# Side-chain swaps in a minibinder against phosphoglycerate mutase

The target was a bacterial phosphoglycerate mutase.

Target sequence: MKKTLHLFRHGETDWNAIRRLQGHTDIPLNDEGRKQARGLQKYFAENPVDVFYSSDLKRAHETAQLANFVLQKPLTTSPELRESFLGDLEGKTRDEVFVLYGEEDWQRWSSVRAEDADFCLPGAESSRETVSRVLRFLTRFCQEHDFTSAGICTHGLVMRRLLHSLNPELKSLIAVPNCRVYPITYDLELKKFHFNHSE

Starting binder: MSNEELLKELTEKIKGKSRDLSRRLLVAYINQHFVEAIEKDPNYDQNKIVDVLYKAKKKFPEQTKEAIKILYKNLLPEEYQEKMKKLI

This is the structural model for those sequences.
Amino acid sequence: MKKTLHLFRHGETDWNAIRRLQGHTDIPLNDEGRKQARGLQKYFAENPVDVFYSSDLKRAHETAQLANFVLQKPLTTSPELRESFLGDLEGKTRDEVFVLYGEEDWQRWSSVRAEDADFCLPGAESSRETVSRVLRFLTRFCQEHDFTSAGICTHGLVMRRLLHSLNPELKSLIAVPNCRVYPITYDLELKKFHFNHSE
Amino acid sequence: MSNEELLKELTEKIKGKSRDLSRRLLVAYINQHFVEAIEKDPNYDQNKIVDVLYKAKKKFPEQTKEAIKILYKNLLPEEYQEKMKKLI
């Protein structure tokens, strides 16, 4: 028996528009982000779900509220679905991070390669920490709740790190634009998530 | 997009679909169309929303009645909600 999770990234914020790192800073959706999130209404009209969960950060919660307009299903938040913790990187642009830590260390921390999974910039989550936190939540959610499919609103770095961990055969970095949806499945018998993606 | 173009597009999108899928598509398309229209024109005549729902109800009575229940409280200012009740 399989459960389907429709993972989706929150809509645009002003900090997305100017390439400023957000992490746990609670920046709300901008007008473009709300428009993007309303676009999810057509997706969920065609792909109905039984329940929604979102990160408790405003940008994710509001995106899920807008996405849920058609279905009007229960929506719960969880801090376990938050973006990767960025520590001192919050509020910085990538250029500012390159000045502080160098491009090589940024590339290792943002990498989806297995050899970089435990690397972290000071005070930030590593890829392994992000994936472990989110997988523990999603596994518990799939095992302990009675549903067939769910909408899960989370964040860009979470989705990139998670999806590559679920499909290590991907050769290219998967694109995760605002409000992009990627379905994954959980096999209750095998107790495993699966992500299939054709580039 | 005009109201007539919206109704034509809706008719094509929901032709042959189940009652539940038709209701969901009606809600999504109507909501997005009018939210976008209101955002572009603060003086947009919201009676045009009621007109679209009236015409959709003539073509798809049960699906539209169900769609109105969701749209009723979420799309229009309170003053238009009484007009919407008459369509149910």

All structures and binding effects described here were predicted by computation, and none was measured.

1. With Ala28Ile, predicted binding came out far weaker than for the starting design. Ala28, on the binder's second helix, had rested against the target's Gln41 and Lys42, whereas the mutant could not be placed reliably on the target. Isoleucine may have been too bulky for this close approach. The starting sequence remained the working design.

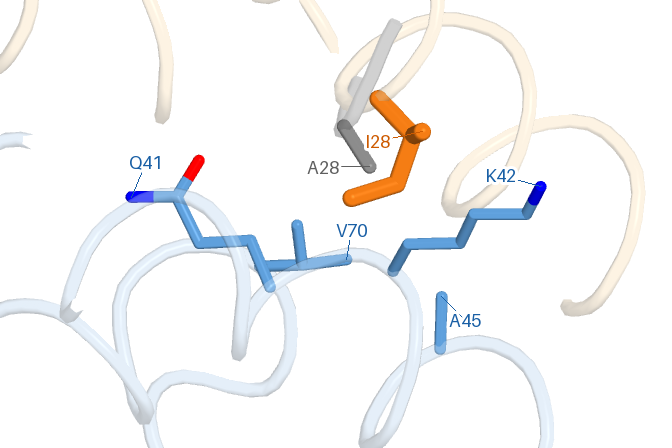
Ala28Ile beside target Gln41, Lys42, Ala45 and Val70, with the old side chain gray, the new one orange and the target residues blue. Dashes in these pictures mark polar contacts in a single prediction; the text counts only contacts that most of the models share.

2. Introduced into the working design, Leu25Val produced a loss in predicted binding. Leu25, also on helix 2, had lain against target Glu46. No dependable complex emerged for the mutant, but valine's shorter reach and poorer fit to a helix were plausible causes. Leucine was kept.

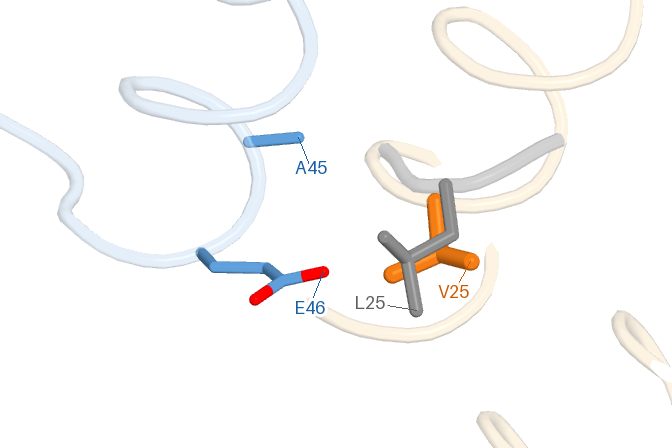
Leu25Val beside target Ala45 and Glu46.

3. On this prediction, Leu21Trp + Glu39Gln + Ile70Lys + Asn74Tyr would have made binding far weaker. Binder Leu21 had only grazed target Ala45 and Glu46, but Glu39 had formed a salt bridge with target Arg38, and Ile70 and Asn74 on helix 4 had both touched target Phe69. The mutant's placement was uncertain, and it was dropped. Removing a charge pair and putting lysine beside an aromatic ring could each have been costly.

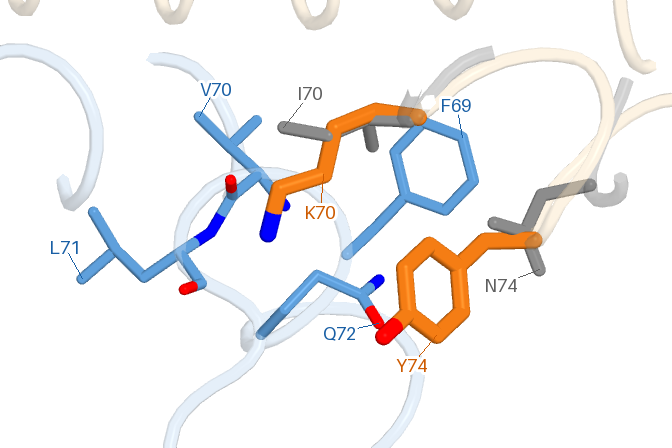
Asn74Tyr and Ile70Lys, overlaid on the earlier design's pose, near target Phe69, Val70, Leu71 and Gln72.

4. Binding after Gln32Asn was predicted to be stronger. Gln32, on helix 2, had merely brushed the target's Arg38, Gly39 and Lys42. Asparagine made hydrogen bonds to the backbone of Arg38 and to target Gln41, and settled against Arg38 and Lys42. Being one methylene shorter apparently put the same amide group at a better distance from its partners. This mutant became the working design.

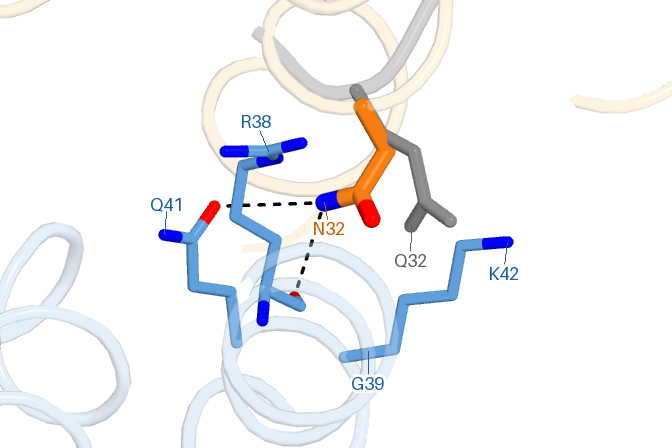
Gln32Asn beside target Arg38, Gly39, Gln41 and Lys42.

5. With the working design as the baseline, Leu21Glu + Tyr29Phe + Asn31Tyr + Val35Tyr sharply lowered computed affinity. Along helix 2, Tyr29 had touched target Lys42, Val35 had met target Arg38, and Asn31 had hydrogen-bonded to target Gln41 while touching Phe69. The mutant had no convincing bound arrangement and was set aside. Repulsion between the new Glu21 and target Glu46, or crowding by Tyr35, might have contributed, but the effects could not be separated.

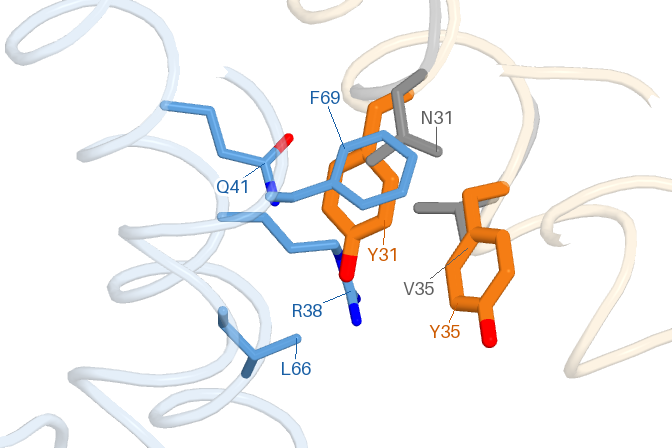
Asn31Tyr and Val35Tyr, overlaid on the earlier design's pose, near target Arg38, Gln41, Leu66 and Phe69.

6. With Ala28Ser, modelled binding came out far weaker than for the working design. Alanine's methyl group had fitted against target Gln41 and Lys42, and with serine the binder's position became uncertain. Size was an unlikely cause for so small a residue. More probably the site disfavored a partly buried hydroxyl, or serine weakened the helix. Alanine stayed.

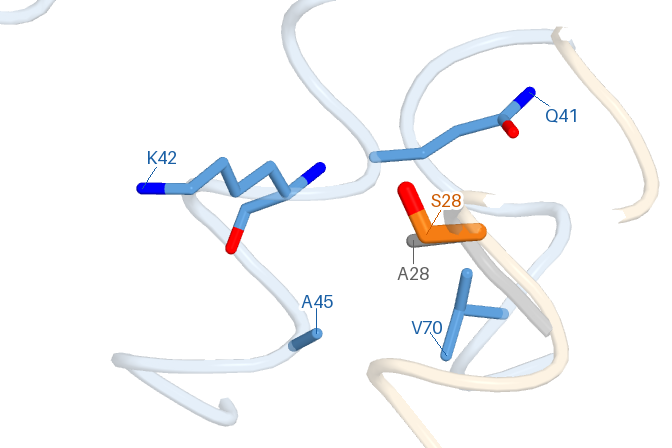
Ala28Ser beside target Gln41, Lys42, Ala45 and Val70.

7. Introduced alone into the working design, Asn31Tyr produced essentially no net change in predicted binding. Asparagine's hydrogen bond to target Gln41 gave way to packing of the tyrosine against that residue, while contact with target Phe69 persisted. The added surface seemed roughly to repay the lost bond, and the working design was left as it was.

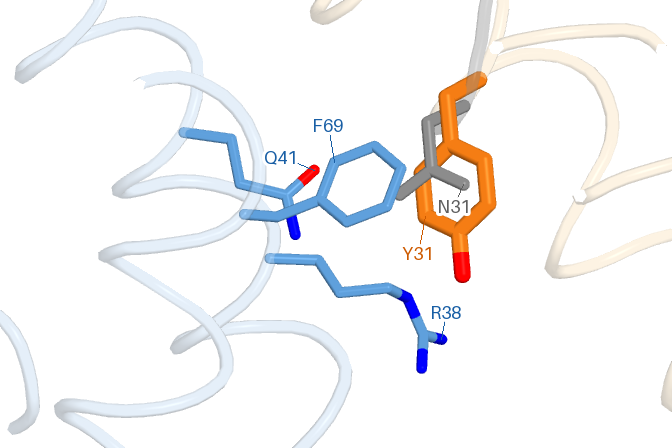
Asn31Tyr beside target Arg38, Gln41 and Phe69.

8. On this prediction, Arg24Tyr + Leu25Met + Glu39Ala + Ile70Lys would have made binding much weaker. Arg24, on helix 2, had hydrogen-bonded to the backbone of target Ala45 and lain across Ala45, Pro48 and Val70. The other three residues had met target Glu46, Arg38 and Phe69, respectively. The mutant gave no trustworthy complex, perhaps because polar anchors at both ends of the contact stripe were replaced together, and it was discarded.

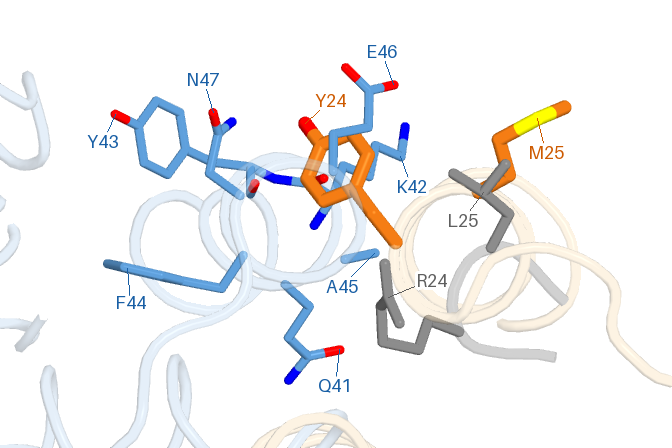
Arg24Tyr and Leu25Met, overlaid on the earlier design's pose, beside the target stretch from Gln41 to Asn47.

9. Binding after Val27Met + Ala28Val + Val52Phe + Ala67Ser was computed to be stronger. Like their predecessors on helix 2, Met27 touched target Phe69 and Val70, and Val28 touched target Gln41 and Lys42. Positions 52 (helix 3) and 67 (helix 4) made no lasting target contact before or after. Binder Leu71 gained contact with Phe69, while three binder-to-target interactions lapsed: Arg24 with Pro48, Leu25 with Glu46, and the Asn31 hydrogen bond to Gln41. Fuller nonpolar packing may have outweighed these losses, with valine fitting where the larger isoleucine had not, although no single swap could be credited. All four were carried forward.

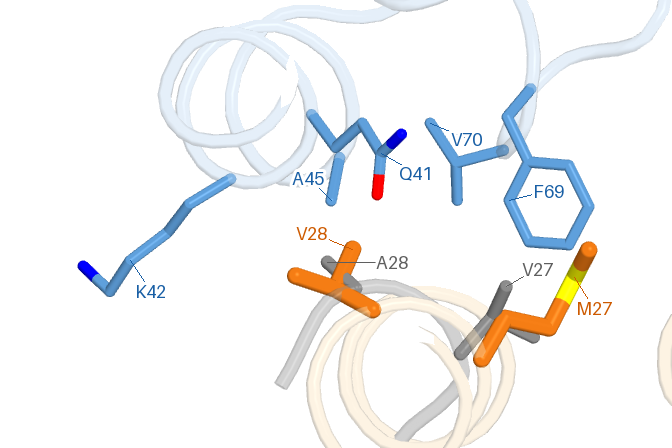
Ala28Val and Val27Met beside target Gln41, Lys42, Ala45, Phe69 and Val70.

10. With the new working design as the baseline, Asn32Asp greatly lowered predicted affinity. Asn32, which by then simply rested on target Arg38, gave way to an aspartate with no stable target contact. Binder Glu36 acquired a salt bridge to Arg38, and Arg24 and Asn31 recovered their lapsed interactions, but Val35 and Glu39 lost Arg38 and Val28 lost target Lys42. The extra negative charge seemed to rearrange the pairing around the arginine without engaging it. Asparagine was retained.

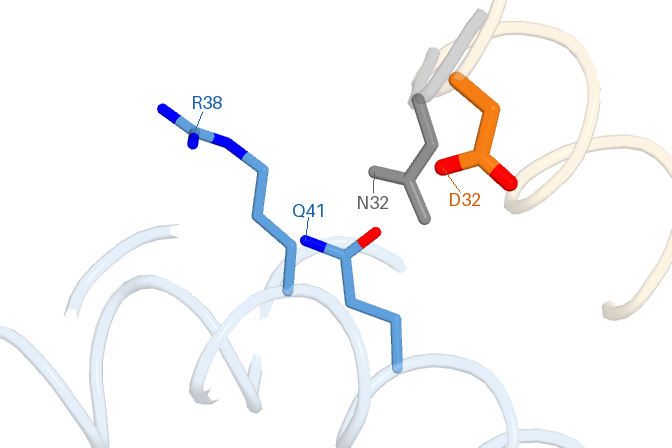
Asn32Asp beside target Arg38 and Gln41.

11. With Asn31Tyr, tried again in this background, predicted binding came out stronger than for the working design. Asn31 had touched only target Phe69, whereas tyrosine spanned Arg38, Gln41 and Phe69, and binder Asn32 gained hydrogen bonds to Arg38 and Gln41. In mutant 7 the same swap had cost a hydrogen bond. Here that bond was already gone, which probably let the ring's packing count as a net gain. Tyr31 joined the working design.

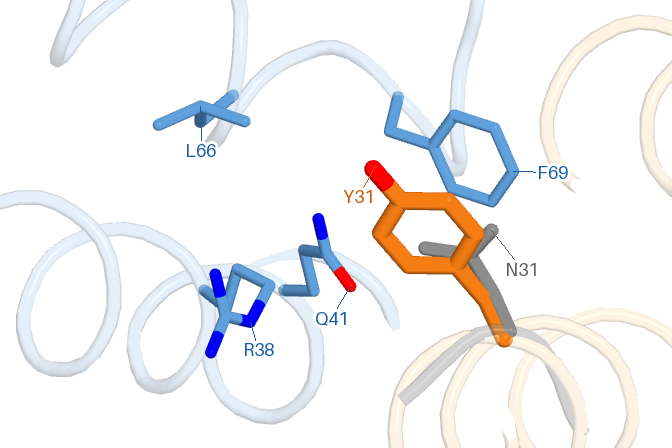
Asn31Tyr beside target Arg38, Gln41, Leu66 and Phe69.

12. Introduced into the working design, Arg24Gly + Tyr31Phe + Val35Glu + Glu39Arg produced a large loss in modelled binding. No reliable binding geometry was found. Glycine removed the side chain that had bonded to target Ala45, and the other swaps altered three neighbors of target Arg38, one by turning its salt-bridge partner into a like charge. The value of the Tyr31 hydroxyl could not be judged in such company, and none of the swaps was kept.

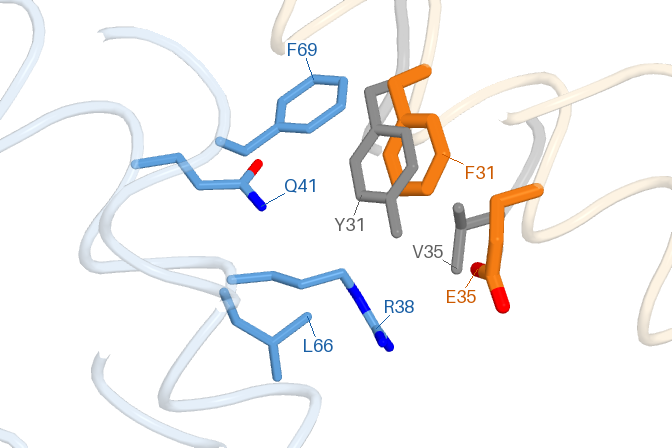
Tyr31Phe and Val35Glu beside target Arg38, Gln41, Leu66 and Phe69.

13. On this prediction, Leu21Tyr would have made binding far weaker. Leu21 of helix 2 by then lay against target Glu46, and tyrosine did likewise, so the contacts did not explain the loss. Leucine remained.

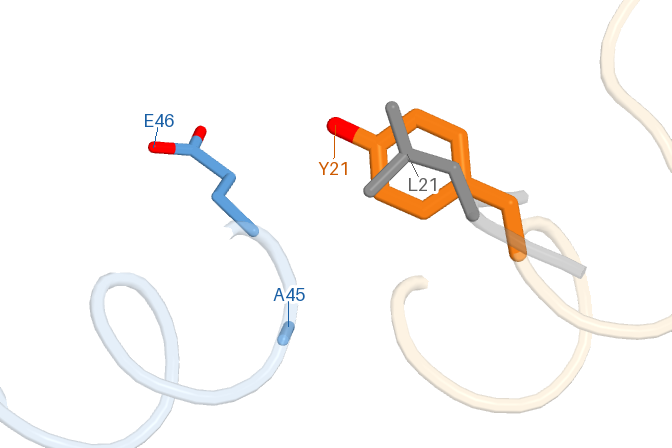
Leu21Tyr beside target Ala45 and Glu46.

14. Binding after Leu71Phe was predicted to be much weaker. The binder's Leu71, on helix 4, had leaned on target Phe69, but phenylalanine held no consistent contact with the target. The rigid ring presumably could not occupy leucine's place, so no aromatic pair formed. The swap was rejected.

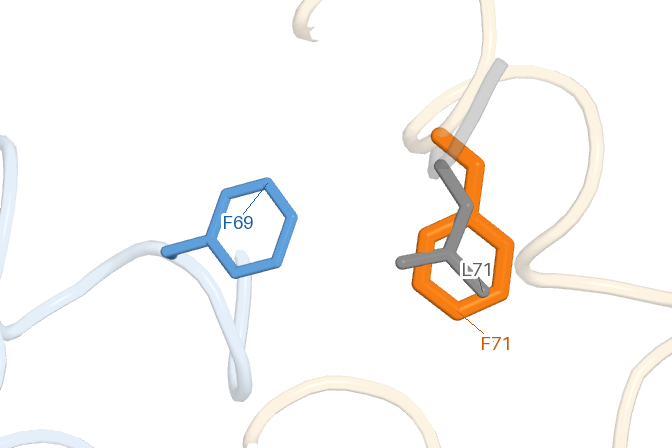
Leu71Phe with target Phe69.

15. With the working design as the baseline, Arg24Tyr + Asn32Gly + Val35Met + Glu39Lys steeply lowered expected affinity. The swaps replaced the side chains that had hydrogen-bonded to target Ala45, Arg38 and Gln41, lengthened a nonpolar neighbor of Arg38 and reversed the charge of its salt-bridge partner. Any of these might explain why the mutant could not be positioned with confidence, and it was not adopted.

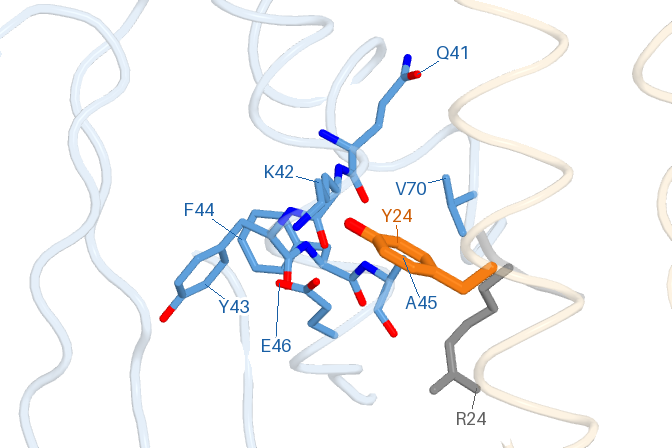
Arg24Tyr, overlaid on the earlier design's pose, near target Gln41 through Glu46 and Val70.

The best design was mutant 11, which carried Val27Met + Ala28Val + Asn31Tyr + Gln32Asn + Val52Phe + Ala67Ser. Its interface was modelled with confidence, and its predicted binding was far stronger than that of the starting design.

Final binder: MSNEELLKELTEKIKGKSRDLSRRLLMVYIYNHFVEAIEKDPNYDQNKIVDFLYKAKKKFPEQTKESIKILYKNLLPEEYQEKMKKLI

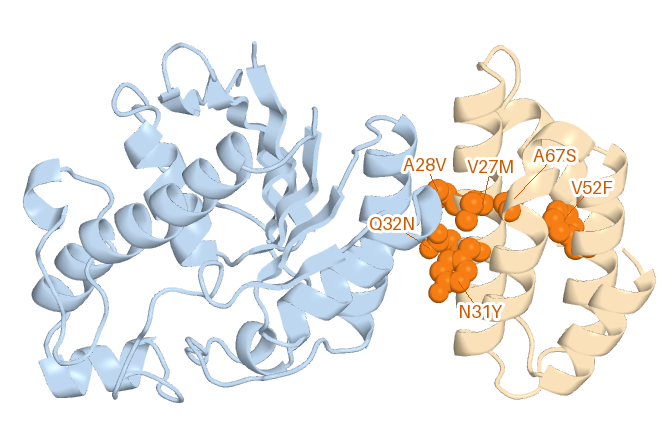
The final complex, with the target pale blue, the binder pale orange and the side chains that differ from the start as orange spheres.

The predictions favored a binder whose second helix carried most of the interface, anchored by Arg24 at the backbone of target Ala45 and by Glu39 at target Arg38, although both anchors were changed only alongside other swaps. Between them, the preferred residues were a small nonpolar one at 28, a tyrosine at 31 once the mutant 9 swaps were present, and a short neutral amide at 32, with Val35 retained against Arg38. Target Phe69 was surrounded by the binder's Met27 and Tyr31 and, from helix 4, Ile70, Leu71 and Asn74. The predictions disfavored isoleucine or serine at 28, aspartate at 32, valine at 25, tyrosine at 21 and phenylalanine at 71, as well as every combination that removed Arg24 or Glu39.